Redesigning a nanobody against an IS200/IS605 family transposase

The target is an IS200/IS605 family transposase, possibly just one domain of it. The site covers a stretch of beta sheet, a neighbouring helix and nearby loops.

Target sequence: MKEKKRKISHCVYNINYHIVFCPKYRHSIFENELESELSRIFKDIAYNYGFEVLEYEIMPDHIHLFVSAPPTIAPTEIVKILKSISANRIFKTFPNLKKSKFWGSGLWSKGYYVGTAGAVSSEIIVKYIQNQKS

The binder is a 120-residue nanobody, starting from: QVQLQESGGGLVQPGGSLRLSCTASESLSSFRSMGWYRQISGKERELVARISIFFGSTDYSDSVKGRFTITRDNTKNTVYLQMNSLKRGDTAVYYCNAKLRGDPDPRNIWGQGTQVTVSS

The predicted pose of the binder on its target:
């Protein structure tokens, strides 16, 4: 486990989140160029918004992220930023994907999981992923 | 430099079982994920199963859910695919894949493949 203390005015912090979300219709699509572009996008987003992706995995049908963030950004906002910007950029880079696999709809399922760093039950995460058949 | 060695393929009757092994030349912690893909003759390579090394989560293609299980043994640098209730349609060359951290990120490493034949 990486222990990194960060600072803002009057605050020393170590705040980490485990984030999981899935594509709409739970497509198994994140491979090859799509996977590579998505990983780059998440890193760019984190850099631009002042949080850090410590670990990630882009599975074919779901996304895992482990992020470090300042206390001034709510975890719901972190997820909103990650989902909205990545969807916009992926559909810009792969415009046929939006029409052919998403029928003009958004990239991501509306739900997500977010938890603080620590013990997270595999059962809870598995159930979330399984229930993402929109 | 990084090498993946598959084993465990062979001939089996419908309804039978096989366990594939993929041993990496270095620690599994070097990888983001590892998985199995297969190529049925005349078709494109397709995902079978994948496991995230850091997160432990798995993904399976719909055609194998409930029948195949991917696991790992970190002490042996090995990932396994337990294939149960095999069908003739599972006949394919099975490839191990690992996604290595670094440049490029991820860097894909492939094994040479192992043949699985389901025939009576």
């Amino acid at each position: 486990m990486k222990e990194k203390k960060r600072k803002i005015s009057h605050c020393v912090y170590n705040i980490n989140y485990h984030i999981v979300f899935c594509p709409k219709y739970r497509h198994s699509i994140f491979e090859n160029e799509l996977e590579s572009e998505l990983s780059r996008i998440f890193k760019d987003i984190a850099y631009n918004y002042g949080f850090e992706v410590l670990e990630y995995e882009i599975m074919p049908d779901h996304i895992h992220l482990f992020v470090s963030a300042p206390p001034t950004i709510a975890p719901t906002e972190i997820v909103k930023i990650l989902k909205s910007i990545s969807a916009n950029r992926i559909f810009k880079t792969f415009p046929n994907l939006k029409k052919s696999k998403f029928w003009g709809s958004g990239l991501w399922s509306k739900g997500y999981y977010v938890g603080t760093a620590g013990a997270v039950s595999s059962e809870i995460i598995v159930k979330y992923i399984q229930n993402q058949k929109s | 430099q990084v090498q993946l060695q598959e084993s465990g393929g062979g001939l089996v009757q419908p309804g039978g079982s096989l366990r594939l092994s993929c041993t990496a030349s270095e620690s599994l912690s070097s990888f983001r994920s590892m998985g199995w893909y297969r190529q049925i003759s005349g078709k494109e390579r397709e995902l079978v199963a994948r496991i995230s090394i850091f997160f432990g989560s798995t993904d399976y293609s719909d055609s194998v859910k409930g029948r195949f299980t991917i696991t790992r043994d970190n002490t042996k640098n090995t990932v396994y695919l337990q294939m149960n209730s095999l069908k003739r349609g599972d006949t394919a060359v099975y490839y191990c894949n690992a996604k290595l951290r670094g440049d490029p990120d991820p860097r894909n490493i492939w094994g040479q493949g192992t043949q699985v034949t389901v025939s009576s």

Numbering runs sequentially along each chain, not by an antibody scheme. Replaced residues are always the binder's, and the partners they touch are the target's. Every structure and binding effect here is a computer model's presumably sensible estimate, not a measurement.

The first design puts arginine in place of Lys99 and valine in place of Pro106, both in CDR3. Lys99 forms a salt bridge with the target's Glu35, which Pro106 only grazes. Predicted binding is weaker than for the starting nanobody. The model cannot place this variant reliably, so contacts explain nothing and neither replacement can be singled out.

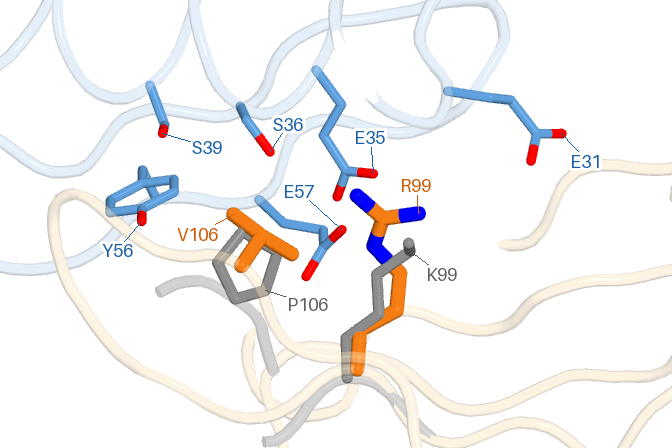
Arg99 and Val106 laid onto the earlier pose near target Glu31, Glu35 and Ser36, with old side chains gray, new ones orange and target residues blue. In every panel, a dashed line is a polar contact in that particular model; the text counts only contacts that most of the models share.

Next, methionine goes in place of both Phe54 in CDR2 and Asp105 in CDR3. Phe54 rests against Glu55 and Phe66, while Asp105 pairs with Lys43 and hydrogen-bonds to Tyr56. The predicted effect is negative, again with no trustworthy pose. Losing the ring, the charge or both could be responsible.

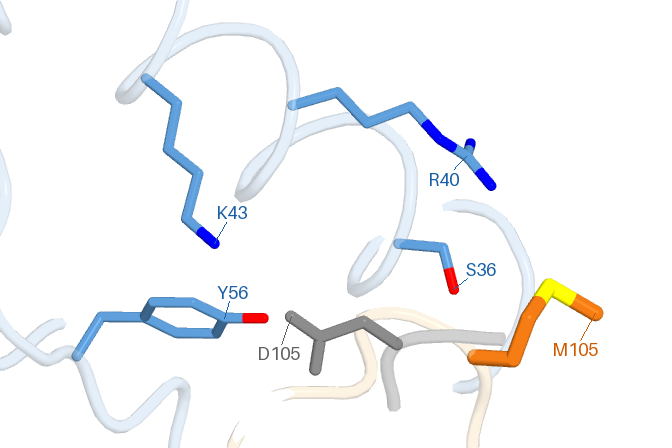
Methionine in place of Asp105, with target Ser36, Arg40, Lys43 and Tyr56.

Another design has only isoleucine in place of Asp105, the partner of Lys43 and Tyr56. Predicted binding is reduced, so the starting nanobody remains the running best. The pose is uncertain, but a hydrocarbon side chain can make neither of aspartate's polar bonds, which plausibly accounts for the loss.

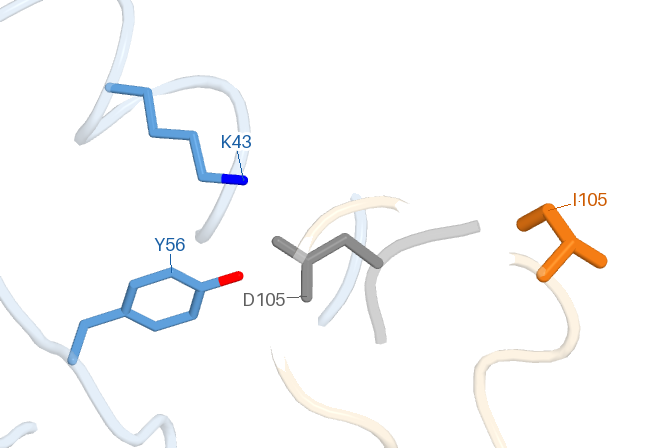
Isoleucine in place of Asp105, laid onto the earlier pose beside target Lys43 and Tyr56.

Now arginine goes in place of Ser33 in CDR1, and phenylalanine in place of Asp59 in CDR2. Ser33 hydrogen-bonds to Glu57, and Asp59 touches Pro60 close to the like-charged Asp61. The modelled interface improves greatly, making this the running best. Arg33 forms salt bridges with Glu35 and Glu57, and Phe59 lies against Ser28, Met59, Pro60 and Asp61. The binder's Arg32 also shifts from Glu55 to Glu35 and Glu57, although Lys99 loses its bridge. Better charge matching and added packing probably help, but the credit cannot be divided.

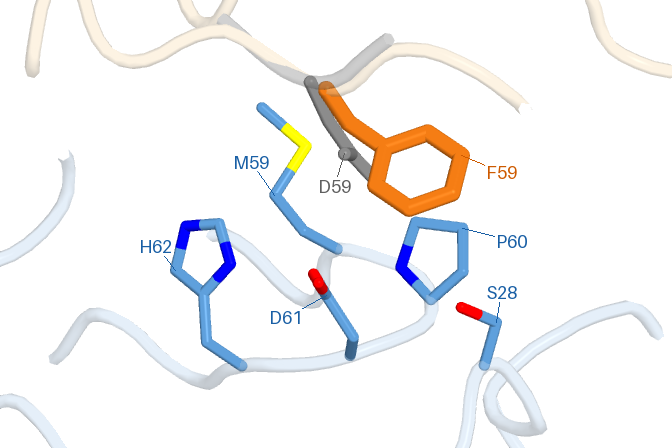
Phenylalanine in place of Asp59, with target Ser28, Met59, Pro60, Asp61 and His62.

The following design has aspartate in place of Phe59, which covers that loop patch, and histidine in place of Asn108, a CDR3 residue with no lasting contact. Predicted binding is much weaker, and both are dropped. Asp59 touches Met59 but again sits near Asp61, and the binder's Arg32 loses its salt bridges. His108 stays clear of the target, so position 59 is the likelier cause.

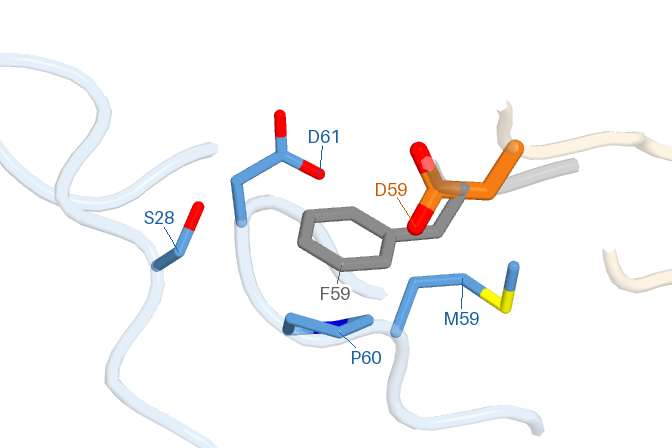
Aspartate in place of Phe59, with target Ser28, Met59, Pro60 and Asp61.

Then come isoleucine in place of Phe55 and serine in place of Phe59. Phe55, in CDR2, nestles among Glu55, Tyr56, Glu57, His64, Leu65 and Phe66, while Phe59 covers the Pro60 loop. The predicted effect is strongly negative, and neither is kept. No dependable pose emerges, though removing both rings presumably costs much of the packing.

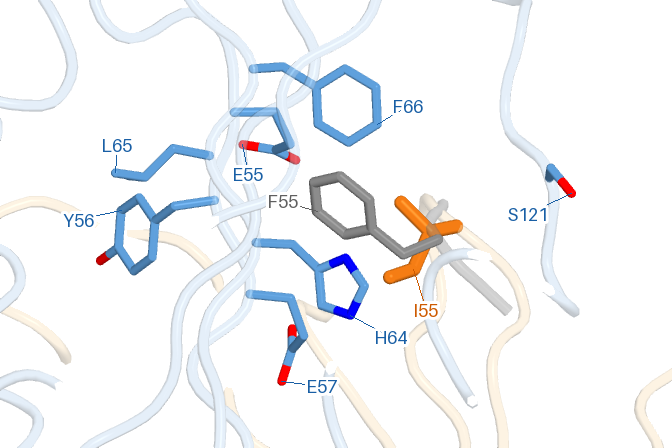
Isoleucine in place of Phe55, with target Glu55 to Glu57 and His64 to Phe66.

Tyrosine in place of Phe55 adds just a hydroxyl to the ring lying on those strands. The modelled interface deteriorates sharply, so phenylalanine stays. Tyr55 hydrogen-bonds to the backbone of Phe66 but loses touch with Glu55 and Leu65, and the binder's Arg32 gives up its salt bridges. Accommodating the hydroxyl seems to disturb the fit more than the new bond repays.

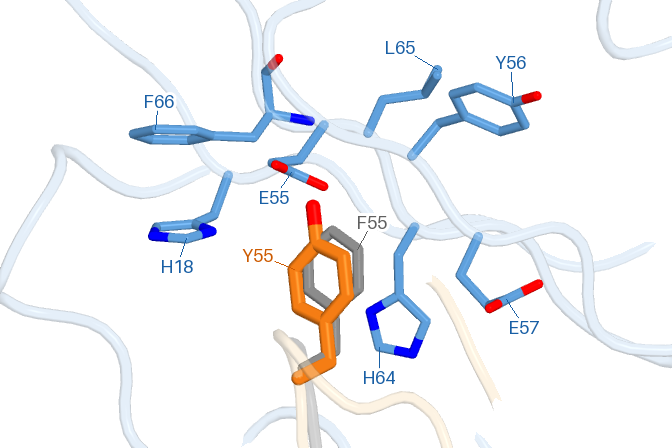
Tyrosine in place of Phe55, with target His18, Glu55 to Glu57 and His64 to Phe66.

Next is valine alone in place of Pro106, which has no persistent contact in the running best. Predicted binding is essentially unchanged, and proline is retained. Valine does not engage the target either, so it probably has little to contribute.

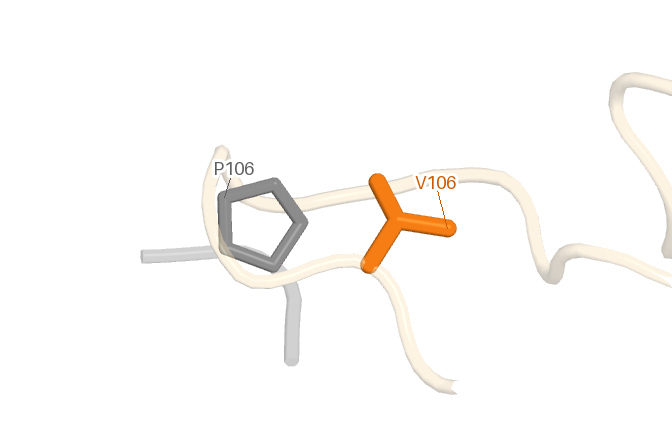
Valine in place of Pro106, with no target residue near enough to draw.

Another design puts valine in place of Arg50 in CDR2 and phenylalanine in place of Pro104 in CDR3. Arg50 pairs with Glu31 and touches Met59, whereas Pro104 has no regular partner. Predicted binding is stronger, and this becomes the running best. Val50 keeps the Met59 contact. Phe104 settles against Ser39, Lys43, Val53 and Tyr56, and its backbone hydrogen-bonds to Ser39, which proline, lacking an amide hydrogen, could not do as a donor. The binder's Lys99 also regains Glu35. The new packing may outweigh the lost Glu31 bridge, though neither replacement is isolated here.

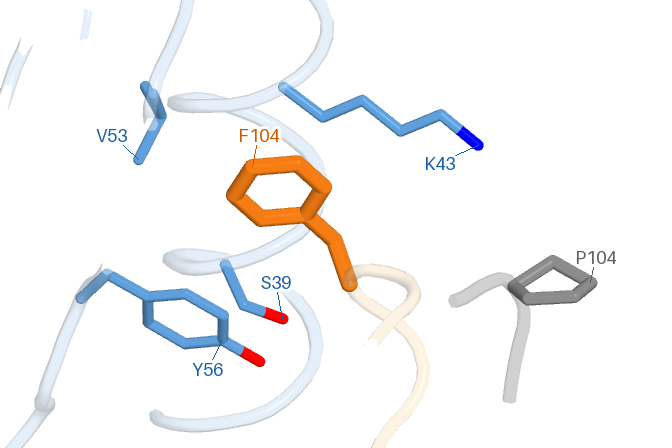
Phenylalanine in place of Pro104, with the old binder laid onto the new pose beside target Ser39, Lys43, Val53 and Tyr56.

Now lysine goes in place of Ser57, a CDR2 residue hydrogen-bonded to His62 and His64, and glycine in place of Phe59, which contacts Ser28, Pro60 and Asp61. Predicted binding is greatly reduced, and the pair is discarded. Lys57 still touches His64 and reaches Ser122 and Ile125, but the histidine hydrogen bonds vanish, and Gly59 merely brushes Met59. The new contacts apparently cannot cover those losses.

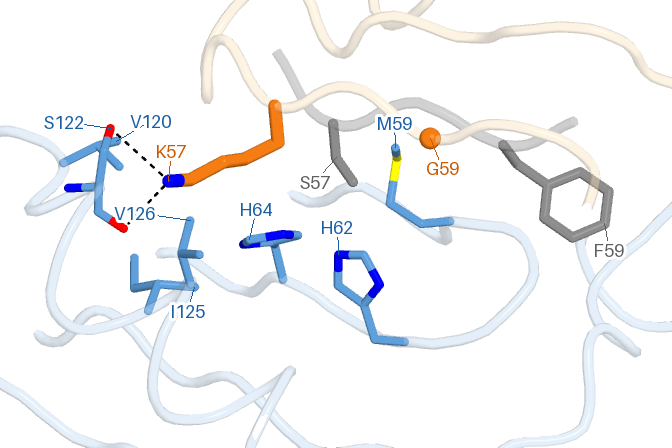
Lysine in place of Ser57 and glycine in place of Phe59, with target Met59, His62, His64, Ser122 and Ile125.

Valine goes in place of Pro106 again, in a running best where the proline just skims Tyr56. The predicted effect is positive, and the replacement is carried forward. Val106 now leans on Glu35 and Ser36 in the helix. Phe104 may have repositioned CDR3 so that valine can reach, which would explain why the same replacement did nothing without Val50 and Phe104.

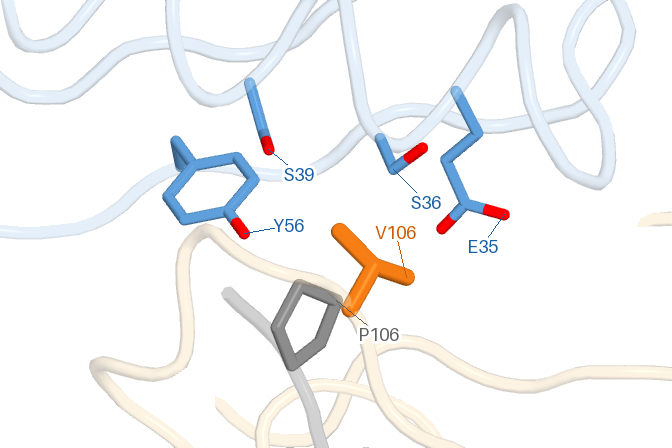
Valine in place of Pro106, with target Glu35, Ser36, Ser39 and Tyr56.

The next design has glycine in place of Arg32, a CDR1 residue that bridges Glu35 and Glu57 and hydrogen-bonds to Tyr56. Predicted binding is weaker, so arginine stays. Gly32 hardly reaches Glu57. The binder's Arg33 picks up Glu35, but apparently cannot do the work of both arginines.

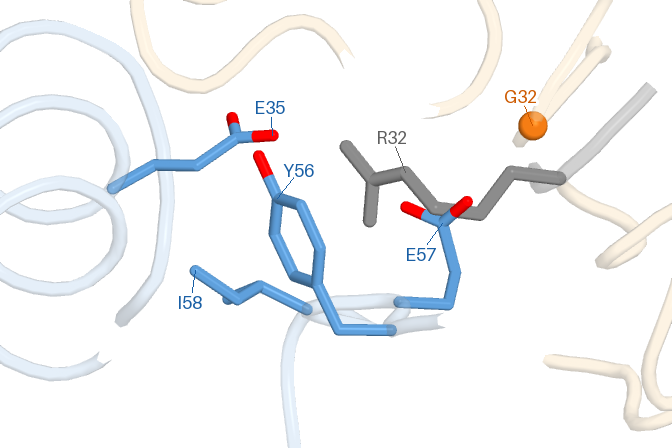
Glycine in place of Arg32, with target Glu35, Tyr56, Glu57 and Ile58.

Leucine then goes in place of both Arg101 and Asp105 in CDR3, which form salt bridges with Glu55 and Arg40 respectively. The modelled interface deteriorates badly, and neither is kept. Leu101 only grazes Glu55, Leu105 finds no stable partner, and the binder's Phe104 loses its Ser39 hydrogen bond and Tyr56 contact. These charged partners probably need opposite charges to hold the loop.

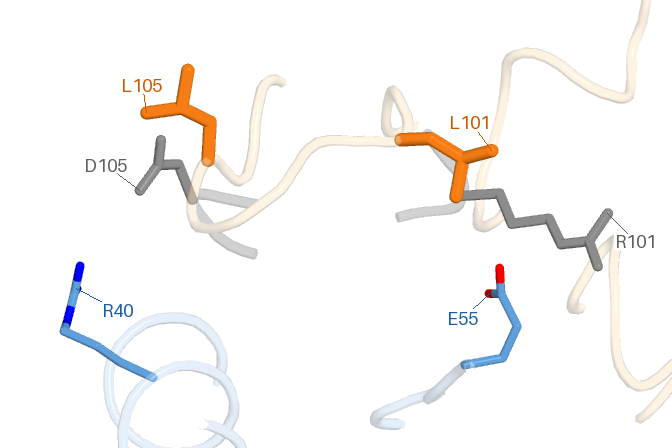
Leucine in place of Arg101 and Asp105, with target Arg40 and Glu55.

Valine in place of Phe104 alters the residue lying against Ser39, Lys43 and Tyr56. Predicted binding is reduced, so the ring is retained. Val104 touches only Arg40, and the backbone hydrogen bond to Ser39 is gone. Valine is likely too short to span from helix to strand.

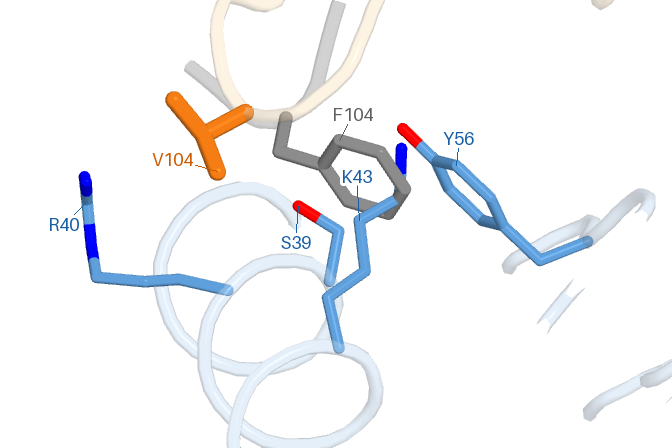
Valine in place of Phe104, with target Ser39, Arg40, Lys43 and Tyr56.

Another design puts isoleucine in place of both Arg32, the partner of Glu35, Tyr56 and Glu57, and Phe54, which rests on Glu55 and Phe66. The predicted effect is strongly negative, and both are dropped. Ile32 scarcely meets Glu57, Ile54 loses Phe66, and the binder's Phe55 slips off Glu55 and Leu65. The missing charge probably hurts as it does with glycine, and the lost ring may add to that.

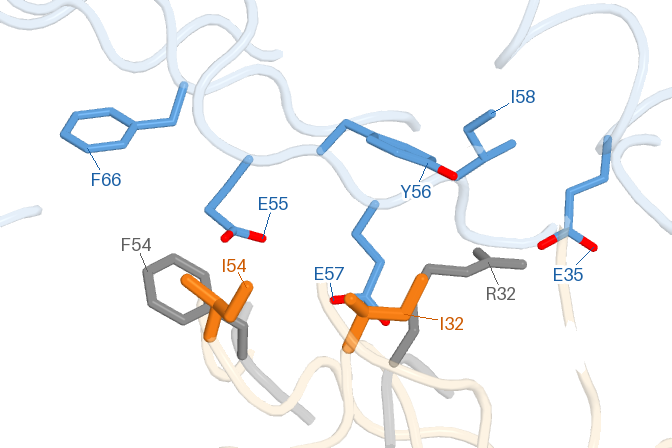
Isoleucine in place of Arg32 and Phe54, with target Glu35, Glu55 to Ile58 and Phe66.

The best design overall carries Arg33, Val50, Phe59, Phe104 and Val106. Its modelled interface is confident, and predicted binding is much stronger than at the start.

Its sequence is: QVQLQESGGGLVQPGGSLRLSCTASESLSSFRRMGWYRQISGKERELVAVISIFFGSTFYSDSVKGRFTITRDNTKNTVYLQMNSLKRGDTAVYYCNAKLRGDFDVRNIWGQGTQVTVSS

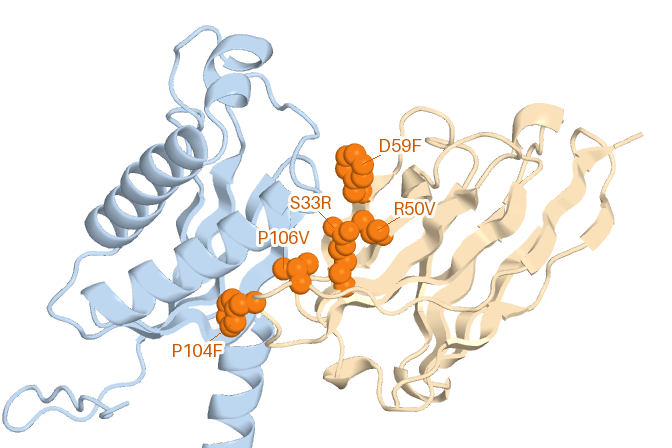
The final complex, with the target pale blue, the binder pale orange and side chains that differ from the start as orange spheres.

The predictions favor positive charge facing this target's glutamates: binder Arg32 at Glu35 and Glu57, Arg33 at Glu31 in the final pose, Lys99 at Glu35 and Arg101 at Glu55. The basic patch at target Arg40 and Lys43 suits an aspartate at binder position 105.

They also favor phenylalanines on the binder: 54 and 55 against the strands around Phe66, 59 over the Pro60 loop, and 104 between the helix and Tyr56. Binder Ser57 supplies a small polar contact with the histidines, and valine at 106 helps once it can reach the helix. The evidence is most direct for positions 32, 55, 104, 105 and 106, which are each changed alone. The predictions argue against an acid near target Asp61, a hydroxyl on the binder's Phe55, smaller substitutes for the rings, and uncharged residues in place of the salt bridges from Arg32, Arg101 and Asp105.